Scientist: The target is a MarR family transcriptional regulator from Sphingomonas.

Target sequence: MIVMTLTIHKEADRVSFWHDRVSQALQGDLERRFATFGVTPSQYRLLAALARCDADTVRGLAFSLRLDGAAVTRLADRLQAKGLMVRAPDPTDGRSVRLSLSEAGADLVPLLDAEASAHERAWFGSLSFAELRQYKLTLAKLLQRAGDGPDEVWLRRELY

Starting minibinder: SDARIERHTRGRIAEFAALIRSGGSGRSPDDRRREDEEILEILLAYSAFFRRRAASPSASPSVRAVARELEALVELLRRRLARQ

The two are predicted to dock like this:
Amino acid sequence: MIVMTLTIHKEADRVSFWHDRVSQALQGDLERRFATFGVTPSQYRLLAALARCDADTVRGLAFSLRLDGAAVTRLADRLQAKGLMVRAPDPTDGRSVRLSLSEAGADLVPLLDAEASAHERAWFGSLSFAELRQYKLTLAKLLQRAGDGPDEVWLRRELY
Amino acid sequence: SDARIERHTRGRIAEFAALIRSGGSGRSPDDRRREDEEILEILLAYSAFFRRRAASPSASPSVRAVARELEALVELLRRRLARQ
């Protein structure tokens, strides 16, 4: 059918179509890896931030993870229900809470970190330094157009 | 669950054992060394996890076997890295 052939060719000619295909494949693989451990990639990001001591409040974690506070609260609720995270009242301010890893969460994070590293190697490890450098520069240009690009200091460190 | 993590870990052991037998996938001595260091970091994480479980009086024989296999691979990589 002429219409179907033109639609298929026009769709495949779009860079965004292939970018979406790659993004979905990367995310799907990471989800499958973490499913073994009973967590999602977003839940891993929260656990890892707690393990690094980036922050211990919803507001601080929202800033660190570039999420809104409601999203952090939902992730925290799920992780607490799984026994991987705990909440405690702030001893200096009874209206605020502090988030921390449970013993089970702290025990699990190194395995999750190892799987995230394996995922990175599986997808990007065979690419040359020049290919990765150009890819990062291209992504940074696109993010700057959206007003969400990495800062200039980060770009210099990651690319050099 | 621990059973799912154990099954996954056996797959990792087989994967890394094969890489170690083949001499790694790196082309240069520096690339091979870096690959070995990365594998060692991953194996150390799994080894620590299973060592804690294997120390329990209620640990199954299969958990204890996984812990021993991980430690054997860690030691093998440490000896290879020390020769360089």

Colleague: All the structures and effects on binding here come from computer prediction, not from experiments.

Scientist: What does R4->Y/H8->F/F16->W do to the binder?

Colleague: It ranks about the same, so the starting sequence remains the working design. On the binder's first helix, Y4 loses arginine's hydrogen bond to the backbone of target A35. F8 gives up histidine's hydrogen bond to target E115, but lies against target T36 and F37, which may compensate. Position 16 makes no lasting contact either way.

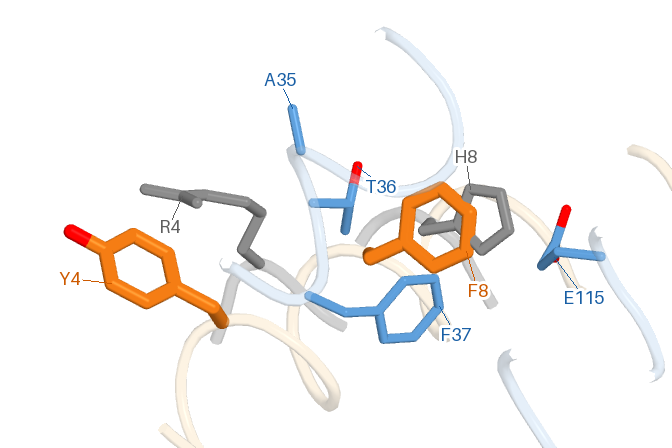
Swaps H8->F and R4->Y near target A35, T36, F37 and E115, with old side chains gray, new ones orange and target residues blue. Throughout, dashed lines are the polar contacts of just the one model drawn; a bond that most other predictions lack is treated as absent in the text.

Scientist: And I5->M/R12->K/F49->M?

Colleague: That mutant ranks far worse, with no reliable placement on the target. In the working design, I5 rests on target F37, R12 forms a salt bridge with target E115, and F49, on the second helix, covers target D107 and L111. The swaps keep charge and hydrophobicity, so shape may matter, but none can be singled out.

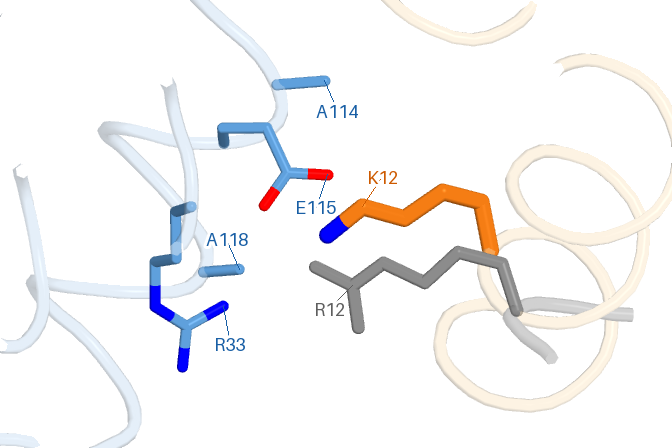
Swap R12->K beside target R33, A114, E115 and A118.

Scientist: What about R52->H/R53->Y, on the second helix?

Colleague: It comes out far behind, and its bound position is uncertain. Both arginines form salt bridges with target D107. Tyrosine is neutral and histidine mostly so, making lost charge pairing a likely cause.

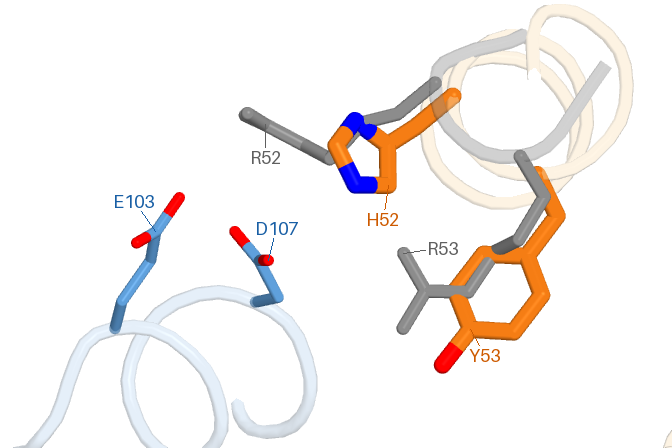
Swaps R52->H and R53->Y near target E103 and D107.

Scientist: How does R4->T/H8->K/F49->R fare?

Colleague: Far worse, without a convincing bound arrangement. The swaps replace both binder residues lying against target T36, and put a charge where F49 meets target L111. That leucine probably prefers a nonpolar neighbor, though the three effects can't be separated.

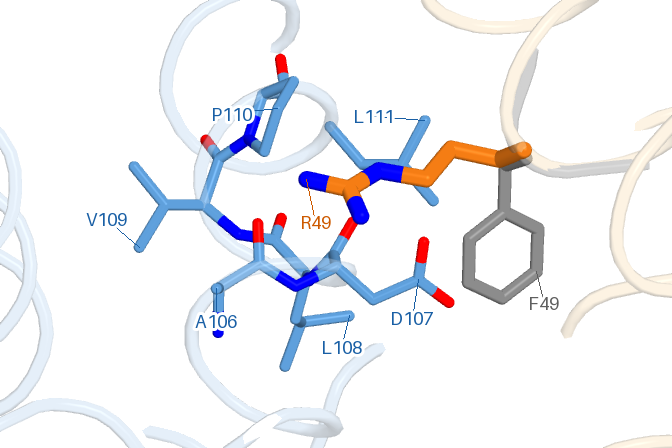
Swap F49->R, overlaid on the earlier design's pose, beside target residues A106 through L111.

Scientist: Suppose the swaps are F16->M/R53->Y?

Colleague: The mutant falls far behind in the prediction and finds no dependable docking position. Binder F16 has no steady target contact, so suspicion falls on losing R53's salt bridge to target D107, even with R52 still present. An effect of M16 on the binder's fold remains possible.

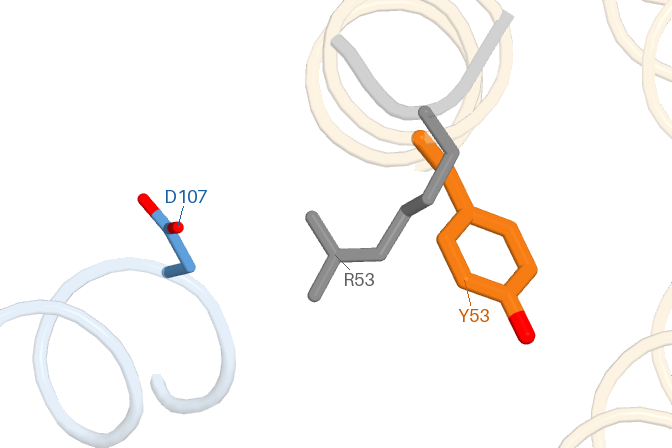
Swap R53->Y next to target D107.

Scientist: What happens with R4->L/R12->K/Y46->M?

Colleague: It ranks much worse, and the model can't place it with confidence. Binder Y46, on the second helix, does two jobs: it packs against target F37 and L111 and hydrogen-bonds to target E115. Methionine has neither the ring nor the hydroxyl. Still, R12->K has now appeared in two mutants that fall far behind, so it may contribute.

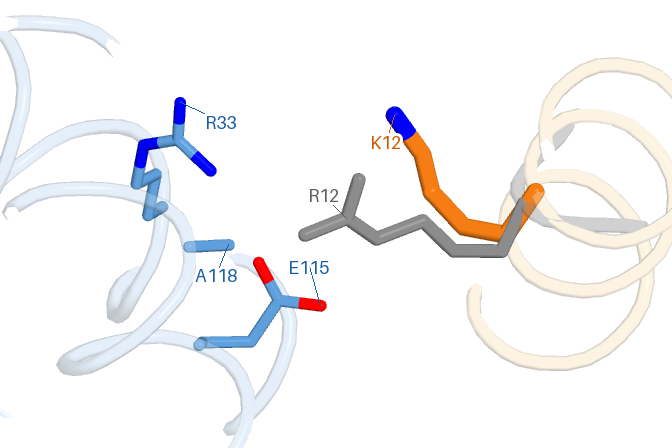
Swap R12->K, superimposed on the earlier design's pose, near target R33, E115 and A118.

Scientist: And I42->Y/F49->V?

Colleague: The ranking hardly moves, and the working design stays. Binder I42 only grazes target A114, whereas Y42 spreads over target A114, E115 and A118 and hydrogen-bonds to E115. The smaller V49 keeps target L111 and trades D107 for P110. A gain may offset a loss, or both swaps may be neutral.

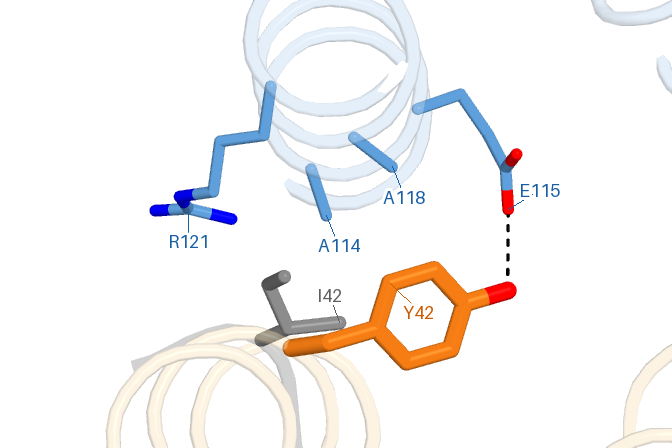
Swap I42->Y among target A114, E115, A118 and R121.

Scientist: What comes of R34->S/E35->R/A45->P, all on the second helix?

Colleague: This mutant comes out ahead and becomes the working design. Binder A45 only skims target P110, L111 and A114, while P45 settles against P110. Proline often strains a helix, but here its ring may supply a snug nonpolar contact. S34 newly brushes target R121, and position 35 still has no steady partner. The credit belongs to the three swaps together.

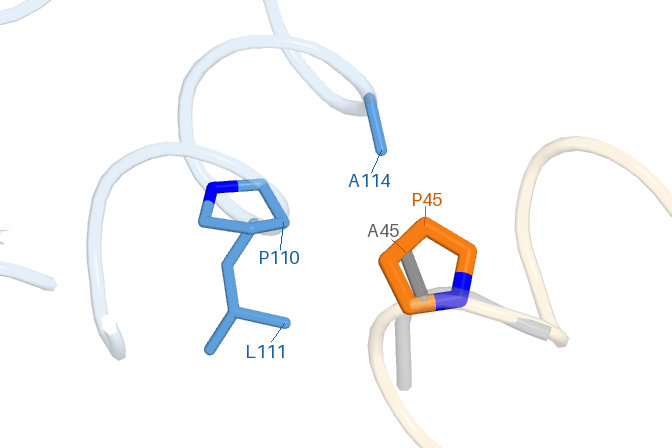
Swap A45->P facing target P110, L111 and A114.

Scientist: From there, what does R4->L/R12->Y/P45->Y give?

Colleague: A far worse rank, with no trustworthy pose. The swaps remove R4's hydrogen bond to target A35 and R12's salt bridge to target E115, and put a bulky ring where P45 meets target P110. Crowding there is plausible, but unproven.

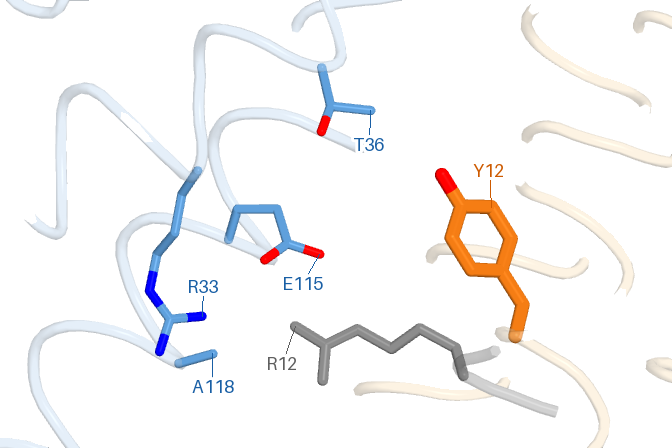
Swap R12->Y, laid over the earlier design's pose, near target R33, T36, E115 and A118.

Scientist: How about D2->E/R4->A?

Colleague: It comes out level, so neither swap is kept. Binder position 2 has no steady contact before or after. A4 loses the hydrogen bond to target A35 and scarcely reaches target T36. As with Y4, that suggests the arginine's contacts are dispensable.

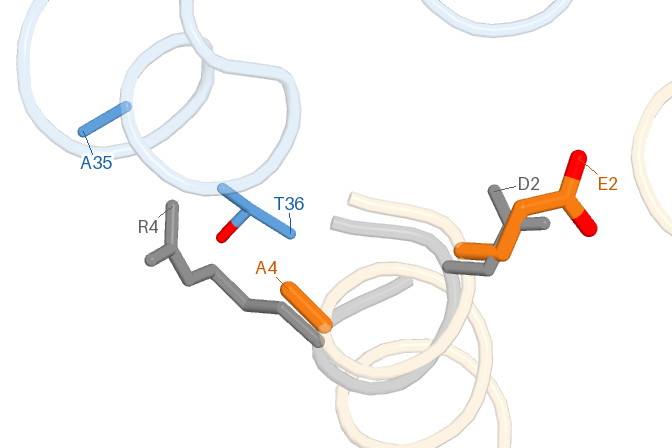
Swaps R4->A and D2->E, shown with target A35 and T36.

Scientist: And R4->H/H8->S/Y46->L?

Colleague: That one lands far behind. Binder H4 and S8 only graze target T36, and L46 keeps target L111 but loses F37. The hydrogen bonds from positions 8 and 46 to target E115 both disappear. Since earlier mutants tolerate changes at 4 and 8, losing Y46 is the leading suspect, though the small serine may also cost packing.

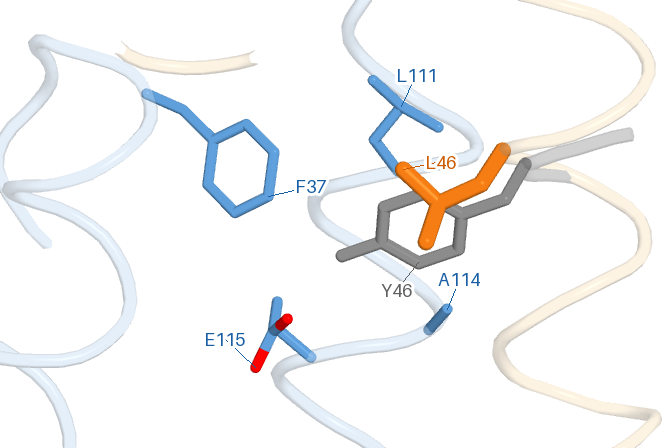
Swap Y46->L near target F37, L111, A114 and E115.

Scientist: What does R12->Y/E38->W do?

Colleague: It ranks better and takes over as the working design. Binder R12 pairs with target E115 but also sits near the positive target R33. Y12 avoids that repulsion while packing and hydrogen-bonding with E115. On the second helix, W38 gives up glutamate's salt bridge to target R121 but still lies against that arginine, as aromatic rings often do. Binder I42 also gains packing on target A114. Either swap could drive the gain, and Y12 alone seems unlikely to explain the earlier setback with L4 and Y45.

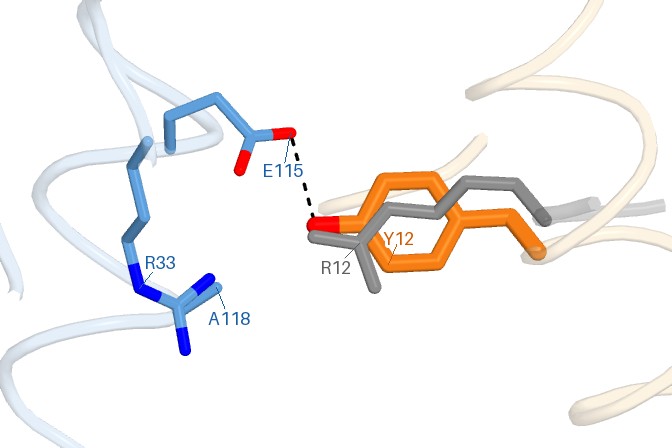
Swap R12->Y beside target R33, E115 and A118.

Scientist: What about R10->Q/W38->H?

Colleague: The prediction is about even, and the working design stands. Binder H38 still packs against target R121 and adds a hydrogen bond to it, while I42 loses its packing on target A114. Position 10 has no steady contact with either side chain.

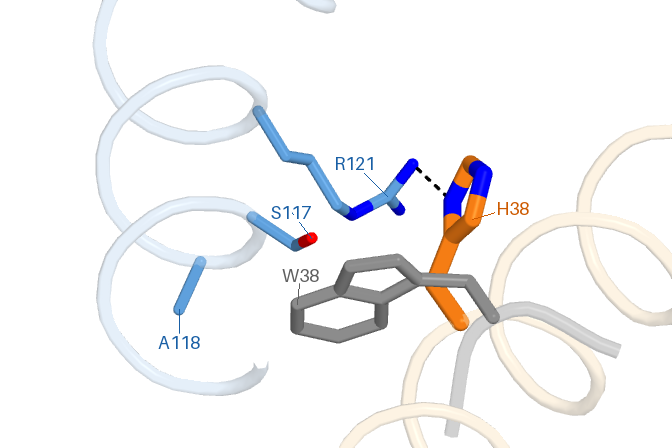
Swap W38->H near target S117, A118 and R121.

Scientist: And W38->H/R83->A?

Colleague: Again the rank is essentially unchanged, so W38 stays. Binder H38 rests on target R121, this time without the hydrogen bond, and I42 again loses its packing on target A114. Position 83, on the third helix, has no lasting target contact. A smaller ring seems sufficient at 38.

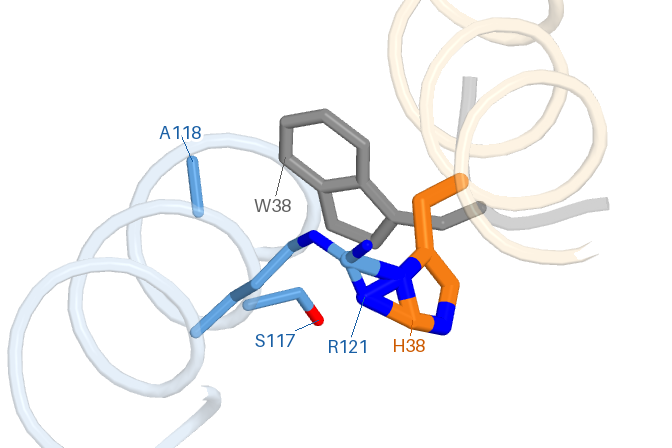
Swap W38->H, drawn with target S117, A118 and R121.

Scientist: How does R4->L/I5->T compare?

Colleague: It ranks worse. By now binder R4 only brushes target A35 and T36, and L4 just brushes T36, so little changes there. T5 still touches target F37, but is smaller and more polar than isoleucine. A poorer hydrophobic match is the likelier explanation, although the swap isn't isolated.

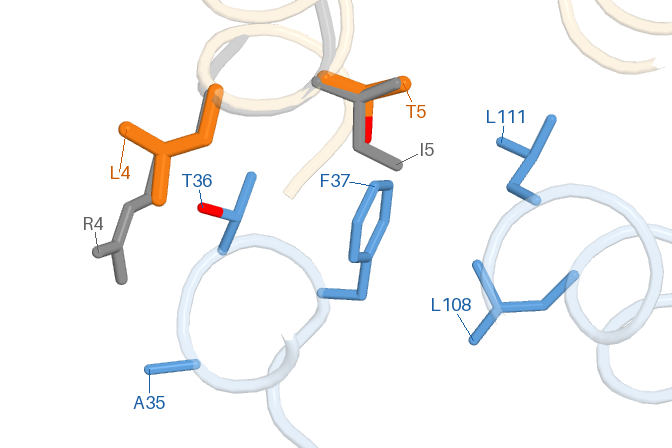
Swaps I5->T and R4->L near target A35, T36, F37, L108 and L111.

Scientist: Which design is best overall?

Colleague: The one carrying R12->Y/R34->S/E35->R/E38->W/A45->P. It ranks far better than the start, and its interface is confidently predicted.

Final sequence: SDARIERHTRGYIAEFAALIRSGGSGRSPDDRRSRDEWILEILLPYSAFFRRRAASPSASPSVRAVARELEALVELLRRRLARQ

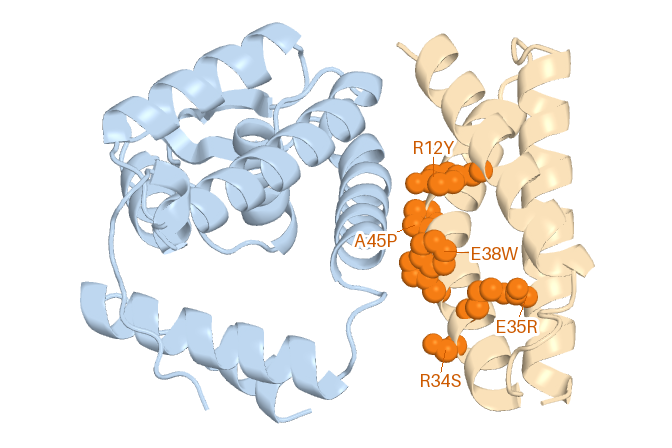
The final complex, with the target pale blue, the binder pale orange and side chains that differ from the start as orange spheres.

Scientist: So what does this target want from a binder?

Colleague: The predictions favor nonpolar cover for target F37 and L111, supplied by binder I5, Y46 and F49, with hydrogen bonds to target E115 from binder H8, Y12 and Y46. At one end, they favor keeping binder R52 and R53 paired with target D107. At the other, a ring at binder 38, tryptophan or histidine, suits target R121. In between, binder P45 meets target P110, binder I42 covers target A114 and A118, and binder E41 hydrogen-bonds to target S117.

Binder position 4 looks forgiving, and phenylalanine at 8 and valine at 49 are tolerated in the combinations tried. The predictions argue against replacing binder Y46 or R53, and against methionine or threonine at 5, lysine or serine at 8, lysine at 12, tyrosine at 45, and methionine or arginine at 49. Each of those warnings rests on mutants with several swaps.